# Minibinder changes against a Helicobacter pylori N-acetyltransferase

The site on UDP-4-amino-4,6-dideoxy-N-acetyl-beta-L-altrosamine N-acetyltransferase from Helicobacter pylori posed a mixed chemical problem. Aromatic and aliphatic side chains lay among lysines and glutamates, so a binder had to cover greasy surface without stranding polar groups away from water. All complexes described here were computer predictions, and so were the effects on binding; nothing was measured.

Target sequence: PNTALWMYSAFISLKTHLQFIEDLKNSPSHHYFLFKEEGVYLGVGSITKINFFHKHGYLGIYKNPFLKNGGETILKALECIAFEEFQLHSLHLEVMENNFKAIAFYEKNHYELEGRLKGFISKDKEFIDVLLYYKDKKKYNGQSALKF

Starting 93-residue minibinder: MVEYLEFAPNDPELVEEFADYAEENFPFPDDPDPDDGGLFMVEFEYRGVPVTVMVVRPDPEHPAVFAVTDDGRRQLDDDELRELLEDVERRDR

Structure prediction before any mutation:
Amino acid sequence: PNTALWMYSAFISLKTHLQFIEDLKNSPSHHYFLFKEEGVYLGVGSITKINFFHKHGYLGIYKNPFLKNGGETILKALECIAFEEFQLHSLHLEVMENNFKAIAFYEKNHYELEGRLKGFISKDKEFIDVLLYYKDKKKYNGQSALKF
Amino acid sequence: MVEYLEFAPNDPELVEEFADYAEENFPFPDDPDPDDGGLFMVEFEYRGVPVTVMVVRPDPEHPAVFAVTDDGRRQLDDDELRELLEDVERRDR
């Protein structure tokens, strides 16, 4: 066999592999987006702790506190980014058990309870459970009016 | 029509120092929503000119500061934030 050809191929593969590893080390697993609709800033959305091999990530919504609405618009945009751009299989989130508004919001948007972290948050001399919700790609409706 | 801008967070210690300075001027809503702590408008004077910034803090480790302009928002980098803080400290002398 041609030893020089093998070594050349291995060198190219190693360089590509080293570059790929370095890209992964520096590749953002956290993405933050500032959303605007019709000149109004809706808030921030995030997709974090992304694992591109296992195709999952976590979402966060941080609505502009001066608006009554906008959360659903942010959520739909994040789902479009997560399921269509990042090609994730599932999108996960955590919510404190006493955040009834957020729980109702996510359940209305077809997120399913998948678990509960008991006594996970210390707040006001009490320990609060954290609910775990998720949506997988099969429940995602790709019809979106989002501008990219 | 929904638009978005992806951003990279500022240094959390630097933003916390800036937020501590501006804390009494943060526009906090009277709304009892427990999740509304992540986006604030801060007004101050920089070299005699009124300036407004928007501070976003989705979590303590990933904050960002945006200058409010006639055209929209422009994120301040950490060097700009540091210069802003140094200017404020000079005025307090």
């Amino acid at each position: 066999p041609n030893t020089a050809l093998w070594m050349y191929s291995a060198f190219i593969s190693l360089k590509t592999h080293l570059q790929f590893i370095e890209d992964l080390k520096n590749s953002p697993s956290h993405h933050y987006f500032l959303f605007k609709e019709e000149g109004v800033y809706l808030g921030v959305g995030s997709i974090t702790k992304i694992n591109f091999f296992h195709k999952h990530g976590y979402l966060g919504i941080y609505k502009n506190p001066f608006l009554k609405n906008g959360g659903e618009t942010i959520l739909k945009a994040l789902e479009c980014i997560a399921f269509e751009e990042f090609q994730l299989h599932s999108l996960h989130l955590e919510v404190m058990e006493n955040n009834f508004k957020a729980i109702a919001f996510y359940e209305k948007n077809h997120y399913e309870l998948e678990g509960r972290l008991k006594g996970f948050i210390s707040k006001d001399k009490e320990f609060i459970d954290v609910l775990l919700y998720y949506k997988d790609k099969k429940k995602y409706n790709g019809q979106s009016a989002l501008k990219f | 029509m929904v638009e978005y801008l992806e951003f990279a967070p500022n240094d959390p210690e630097l933003v916390e120092e800036f937020a501590d300075y501006a804390e009494e001027n943060f526009p906090f809503p009277d709304d009892p929503d427990p999740d509304d702590g992540g986006l604030f408008m801060v007004e101050f004077e920089y070299r005699g000119v009124p300036v407004t910034v928007m501070v976003v803090r989705p979590d303590p480790e990933h904050p960002a500061v945006f200058a409010v302009t006639d055209d929209g928002r422009r994120q301040l980098d950490d060097d700009e934030l540091r210069e802003l803080l140094e200017d404020v400290e000079r005025r307090d002398r």

The binder's first strand paired through its backbone with target Tyr32, Leu34 and Lys36. Each round altered the running best, initially this design, and was compared with it.

## Round 1: Pro34Tyr

Binder Pro34, in a long loop, had no stable contact with the target. Tyrosine there underperformed in silico and was dropped. It found no lasting partner either, and binder Val2 and Pro58 lost contacts with target Thr73 and Val44. Removing proline may have loosened the loop for nothing in return.

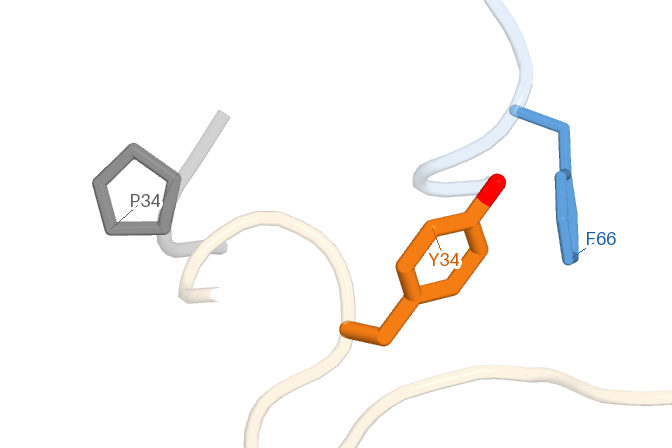
Pro34Tyr near target Phe66, with the old binder overlaid on the new pose, the old side chain gray, the new one orange and target residues blue. The close-ups each come from a single predicted structure, whose polar contacts are dashed; a bond that most other predictions lack is treated as absent in the text.

## Round 2: Glu6Arg/Leu39Met

Binder Glu6, on the first strand, hydrogen-bonded to target His31 and lay against Phe33, while loop residue Leu39 touched target Asn64. The pair of changes was expected to help and became the running best.

Arg6 kept the ring contact and formed a salt bridge with target Glu85, and Met39 reached target Val44, Tyr62 and Pro65. The pose shifted, bringing binder residues 32–34 against target Asn99, Lys101 and Ala102. Both charge pairing and better hydrophobic packing were plausible causes, but neither change was tested alone.

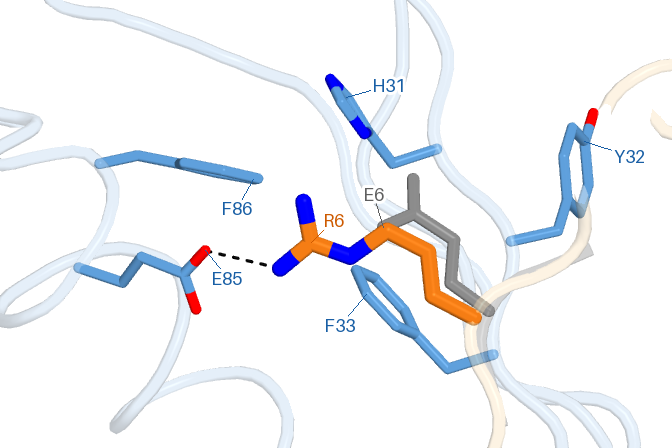
Glu6Arg beside target His31, Tyr32, Phe33, Glu85 and Phe86.

## Round 3: Glu3Arg

Binder Glu3, on the first strand, shared a backbone hydrogen bond with target Lys36, although their salt bridge had lapsed in round 2. Arginine underperformed in silico and was not kept. The backbone bond survived, but the binder moved and residues 32–34 lost their new contacts. A positive charge beside the lysine was probably unfavorable.

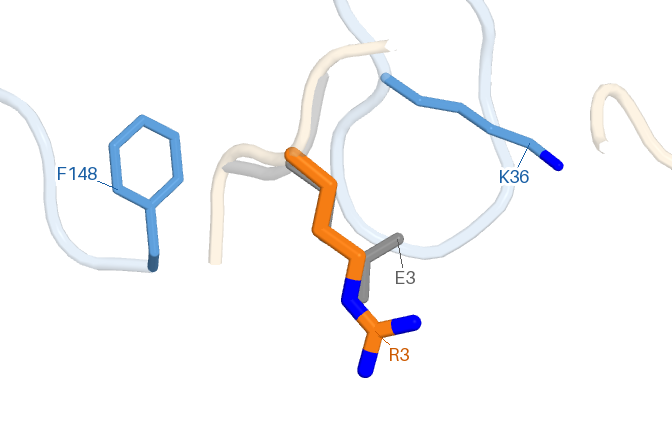
Glu3Arg with target Lys36 and Phe148.

## Round 4: Asp35Leu

Binder Asp35, in the long loop, touched the target only through a backbone hydrogen bond to Lys63. With leucine, the design outperformed the running best in silico and replaced it.

Leu35 nestled against target Ile61, Ala102 and Phe105 and made a backbone hydrogen bond to Asn99. Binder Pro32 and Pro34 gave up contacts, but Asp36 settled onto target Gly60 and Tyr62 and hydrogen-bonded to the Ile61 backbone. Leucine apparently anchored the loop in a hydrophobic patch unsuited to a carboxylate.

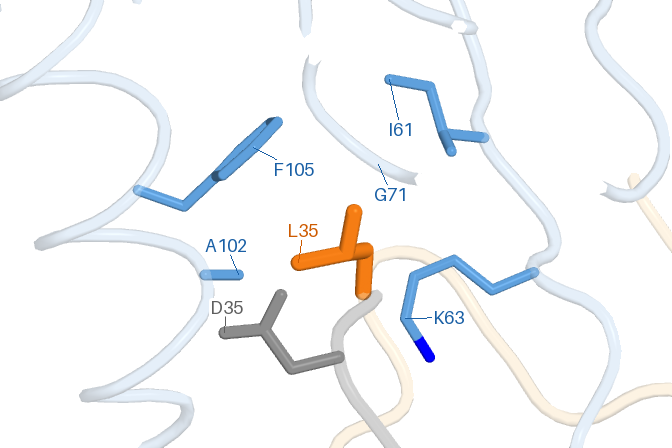
Asp35Leu among target Ile61, Lys63, Gly71, Ala102 and Phe105, with the old binder overlaid on the new pose.

## Round 5: Pro32Arg/Asp36Glu

In the same binder loop, Pro32 grazed target Lys101. Asp36 lay against target Gly60, Tyr62 and Tyr106 and hydrogen-bonded to Tyr106 and the Ile61 backbone. Together the changes were expected to hurt badly, and both were discarded.

Arg32 had no lasting partner, and Glu36 lost the hydrogen bonds, merely brushing target Lys63, Asn64 and Pro65. Glutamate may have been too long for the niche, though losing the proline could also have mattered.

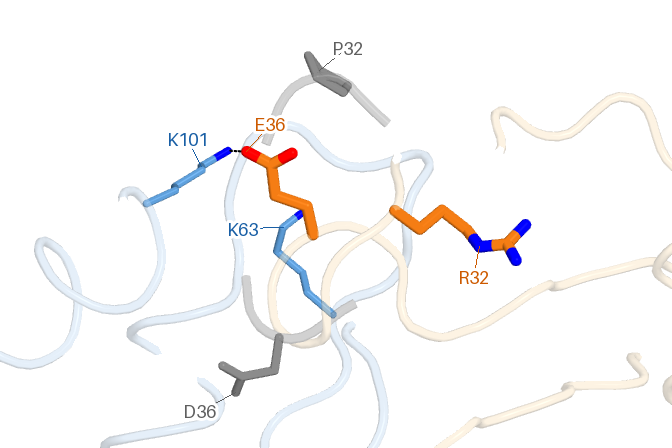
Asp36Glu and Pro32Arg with target Lys63 and Lys101, the old binder overlaid on the new pose.

## Round 6: Tyr4Leu

Binder Tyr4, on the first strand, rested against target Phe33, Phe35, Ile81 and Phe148. Leucine outperformed it in silico and was carried forward. It touched only Phe35 and Phe148 of that cluster, while binder Val2 gained contact with Phe35. The smaller side chain may have fitted more comfortably and avoided placing a hydroxyl among nonpolar groups.

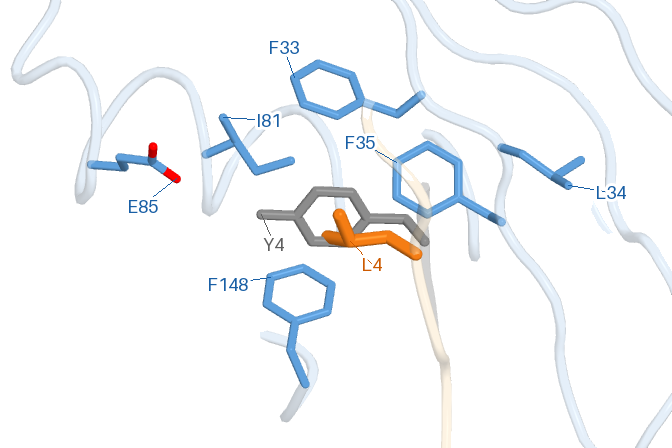
Tyr4Leu amid target Phe33, Leu34, Phe35, Ile81, Glu85 and Phe148.

## Round 7: Asp36Ser/Thr69Asp

Binder Asp36 held its hydrogen bonds to target Ile61 and Tyr106, whereas Thr69, on the fourth strand, had no regular partner. This combination underperformed in silico and was set aside.

Ser36 instead bonded to the backbone of target Lys63 and touched Pro65, and Asp69 only skimmed target Tyr41. In the shifted pose, binder Asp31 lost its salt bridge to target Lys63, and both it and Pro29 left Pro65. Loss of the Asp36 network was a likely, though unisolated, cause.

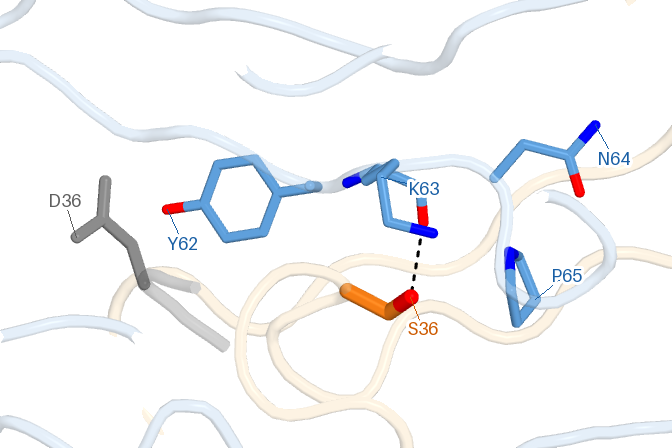
Asp36Ser with target Tyr62, Lys63, Asn64 and Pro65, the old binder overlaid on the new pose.

## Round 8: Val56Ile

Binder Val56, on the third strand, leaned on target Tyr62. Isoleucine performed about equally in silico, so valine stayed. The extra carbon reached target Tyr32, suggesting spare room but little to gain from filling it.

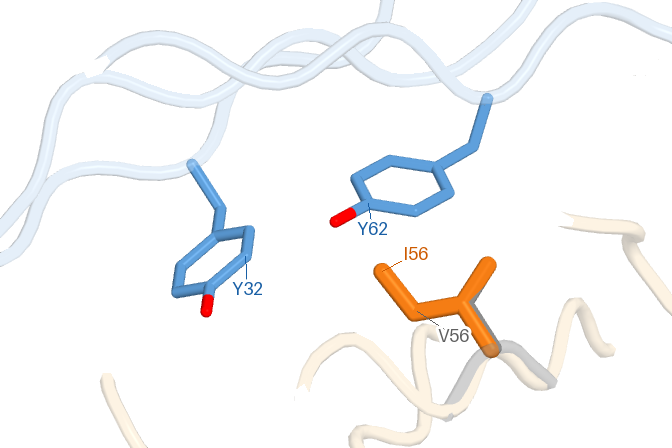
Val56Ile next to target Tyr32 and Tyr62.

## Round 9: Leu4Arg/Asp36Ser

Binder Leu4 sat against target Phe35 and Phe148, and Asp36 bridged target Ile61 and Tyr106. Replacing both was expected to hurt, and the running best stood.

Arg4 stretched across the hydrophobic cluster to pair with target Glu85, while binder Arg6 lost that salt bridge, so one arginine simply took over from another. Ser36 again moved to target Lys63 and Pro65. Its recurrence cast suspicion on the serine and left the effect of Arg4 unresolved.

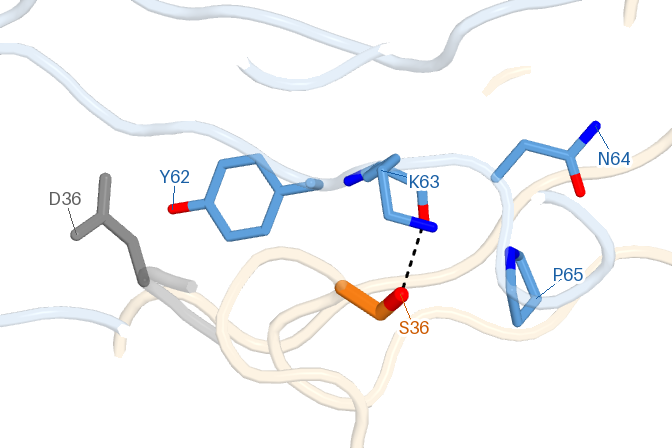
Asp36Ser beside target Tyr62, Lys63, Asn64 and Pro65, with the old binder overlaid on the new pose.

## Round 10: Asp33Glu

Binder Asp33, in the long loop, lay against target Lys101. Glutamate underperformed by a wide margin in silico and was rejected. It held no stable contact, the pose shifted, and binder Met39 left target Val44 and Tyr62. Because the charge was unchanged, side-chain length or loop conformation probably mattered.

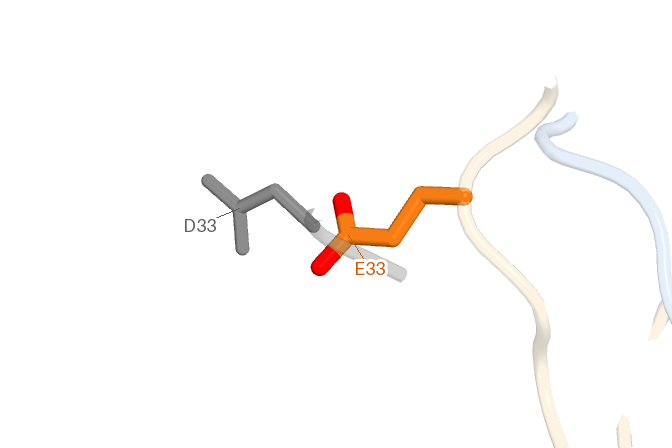
Asp33Glu, with the old binder overlaid on the new pose and no target residue near enough to draw.

## Round 11: Leu4Val

This change shortened binder Leu4, which contacted target Phe35 and Phe148. It was expected to hurt severely, so leucine remained. Val4 touched both rings and target Phe33, but the binder shifted and its Phe7 came off target Tyr32 and Phe33. Perhaps the short, β-branched side chain could reach the cluster only by displacing the strand.

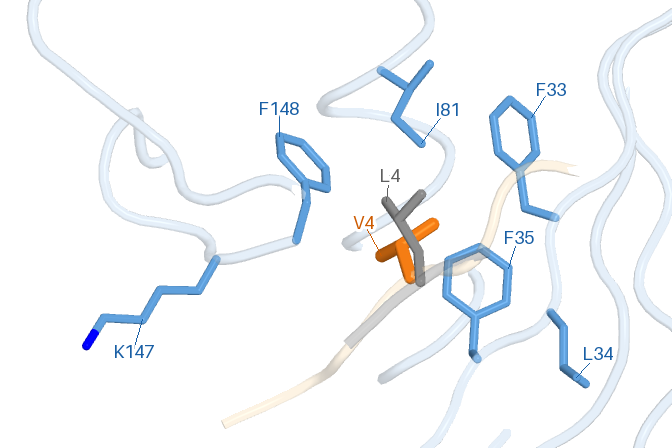
Leu4Val with target Phe33, Leu34, Phe35, Ile81, Lys147 and Phe148.

## Round 12: Phe7Val

Binder Phe7, just past the first strand, covered target Tyr32, Phe33 and Leu34 and shared a backbone hydrogen bond with Tyr32. The valine design greatly underperformed in silico and was abandoned. Val7 kept the bond but, in a shifted pose, touched only Tyr32. It seemed too small to replace the ring.

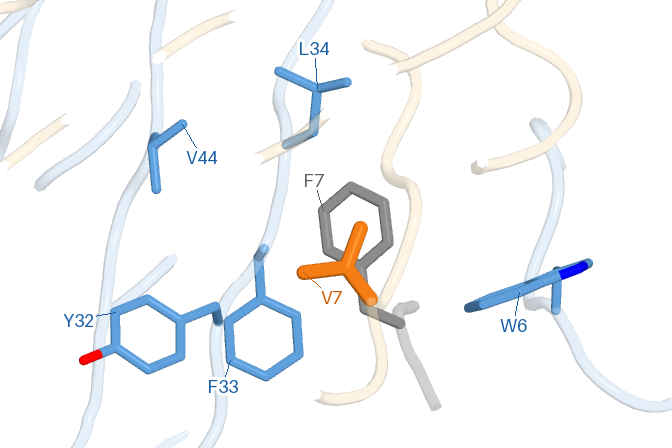
Phe7Val near target Trp6, Tyr32, Phe33, Leu34 and Val44.

## Round 13: Pro29Phe/Met39Arg

Binder loop residue Pro29 lay on target Pro65 and Phe66, and Met39 contacted target Gly43, Val44, Tyr62 and Pro65. The double change was expected to hurt heavily and went no further. No reliable pose emerged, so its contacts could not be interpreted. A charge in methionine's largely nonpolar niche and a loop deprived of proline were both possible causes.

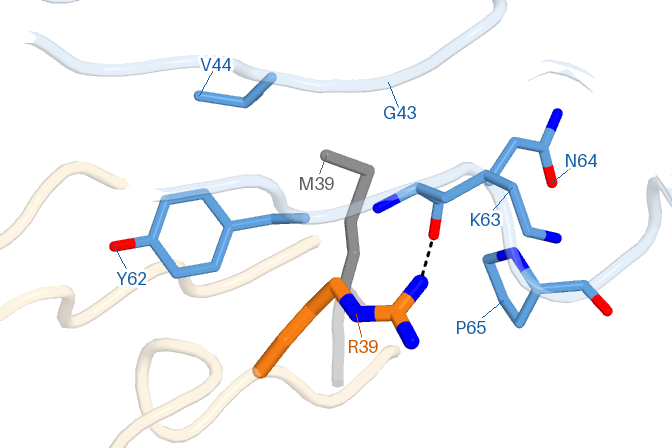
Met39Arg with target Gly43, Val44, Tyr62, Lys63, Asn64 and Pro65.

## Round 14: Leu5Phe/Phe7Trp

Binder Leu5 made a backbone hydrogen bond to target Leu34 in the strand pairing, and Phe7 covered target Tyr32, Phe33 and Leu34. In silico, the bulkier pair underperformed sharply and was not retained.

Both backbone bonds persisted, and Phe5 added contacts with target Leu34 and Lys36. However, Trp7 lost phenylalanine's packing, the pose shifted, and binder Arg6 parted from target Glu85. Either larger ring may have crowded the paired strands.

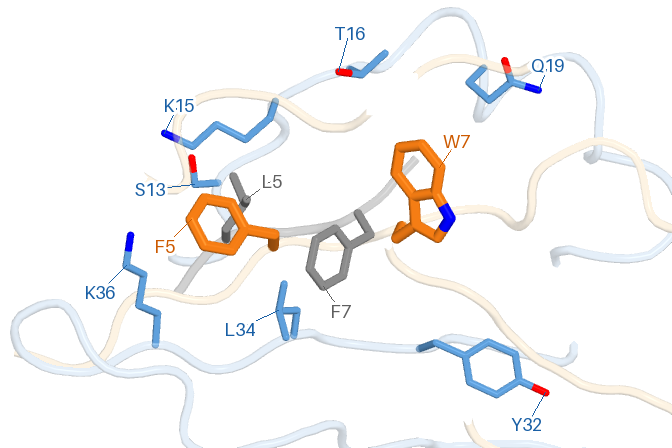
Leu5Phe and Phe7Trp with target Ser13, Lys15, Thr16, Gln19, Tyr32, Leu34 and Lys36.

## Round 15: Asp33Glu/Phe66Leu

Binder Asp33 touched target Lys101, and the binder's Phe66, on the fourth strand, rested on target Tyr32 and Val44. These changes were expected to hurt, and neither was adopted.

Glu33 only brushed target Lys63, Lys68 and Lys101, while Leu66 switched to target Leu34. The setback was milder than with Asp33Glu alone, so Phe66Leu could not be blamed; the contacts did not explain the difference.

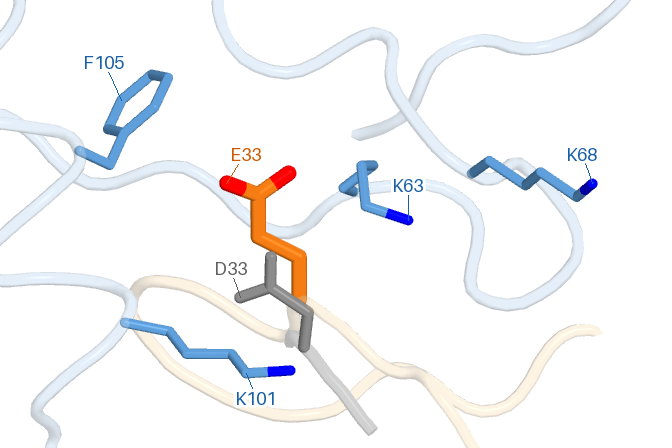
Asp33Glu near target Lys63, Lys68, Lys101 and Phe105.

## Round 16: Val56Glu/Asp59Ile

Binder Val56 contacted target Tyr62, and loop residue Asp59 lightly touched target Phe20. The variant underperformed markedly in silico, leaving the running best in place.

Glu56 stayed against Tyr62, and Ile59 found no lasting partner. As the pose moved, binder Asp31 lost its salt bridge to target Lys63 and Asp36 left Gly60. Placing a carboxylate against an aromatic ring may have been costly, but the two changes were not separated.

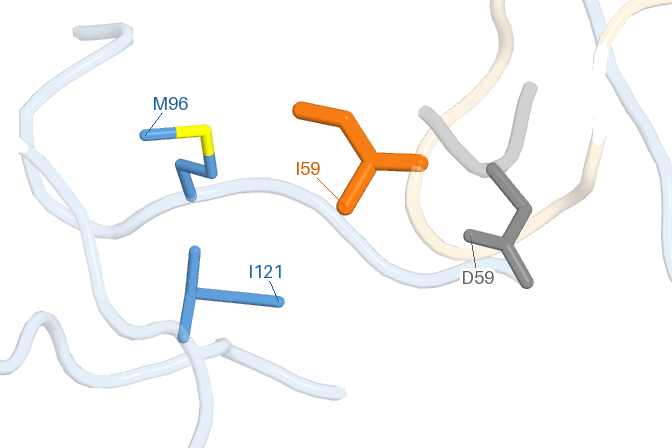
Asp59Ile with target Met96 and Ile121, the old binder overlaid on the new pose.

## Round 17: Thr52Met

Binder Thr52, on the third strand, touched target Tyr41. Methionine was expected neither to help nor to hurt, so threonine was kept. Met52 met the same ring, as binder Val68 now did too, but the added packing apparently contributed little.

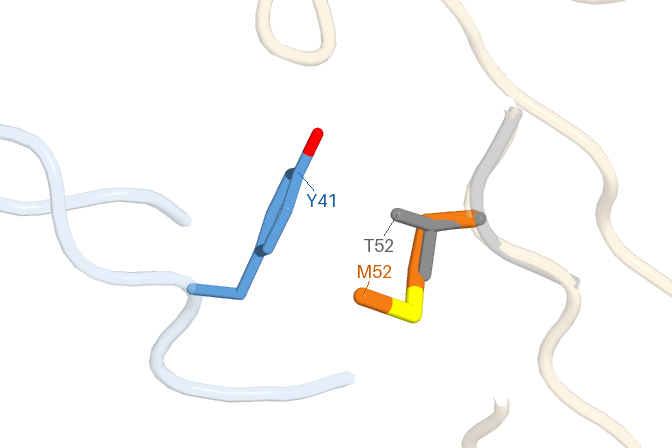
Thr52Met against target Tyr41.

## The final design

The overall best came from round 6 and carried Tyr4Leu/Glu6Arg/Asp35Leu/Leu39Met. It far outperformed the starting design in silico, with a confidently predicted interface.

Final sequence: MVELLRFAPNDPELVEEFADYAEENFPFPDDPDPLDGGMFMVEFEYRGVPVTVMVVRPDPEHPAVFAVTDDGRRQLDDDELRELLEDVERRDR

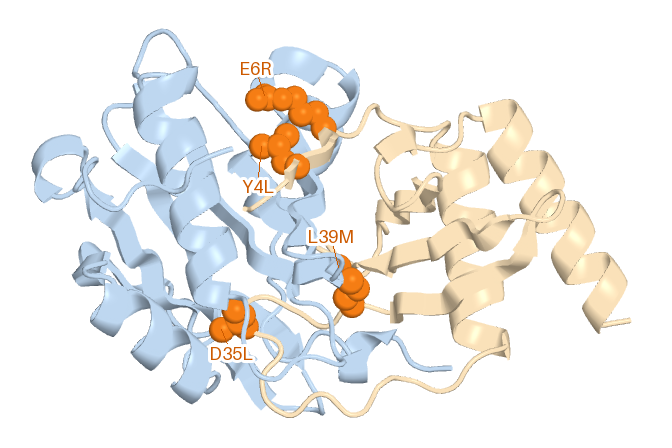
The whole final complex, with the target pale blue, the binder pale orange and side chains that differ from the start as orange spheres.

## What this target wants from a binder

The predictions favored a first strand paired with target Tyr32, Leu34 and Lys36, carrying side chains of particular sizes. At binder position 4, leucine suited target Phe35 and Phe148 better than tyrosine or valine. Phenylalanine at 7 covered target Tyr32, Phe33 and Leu34. Glutamate was preferred to arginine at 3, where it paired with target Lys36 in the final model.

In the long loop, the models favored leucine at binder position 35 against target Ile61 and Phe105, aspartate at 33 beside target Lys101, and aspartate at 36 bonded to target Ile61 and Tyr106. Arg6, paired with target Glu85, and Met39, against target Val44 and Tyr62, were favored as a pair. Evidence for Asp36 likewise came only from combined changes.

The predictions argued against lengthening Asp33, shrinking Leu4 or Phe7, and replacing Pro34 with tyrosine. Less certainly, they disfavored replacing Asp36 or the other loop prolines tested, enlarging positions 5 and 7 together, and charging the nonpolar positions 39 and 56. Larger hydrophobic side chains at 52 and 56 brought no predicted gain.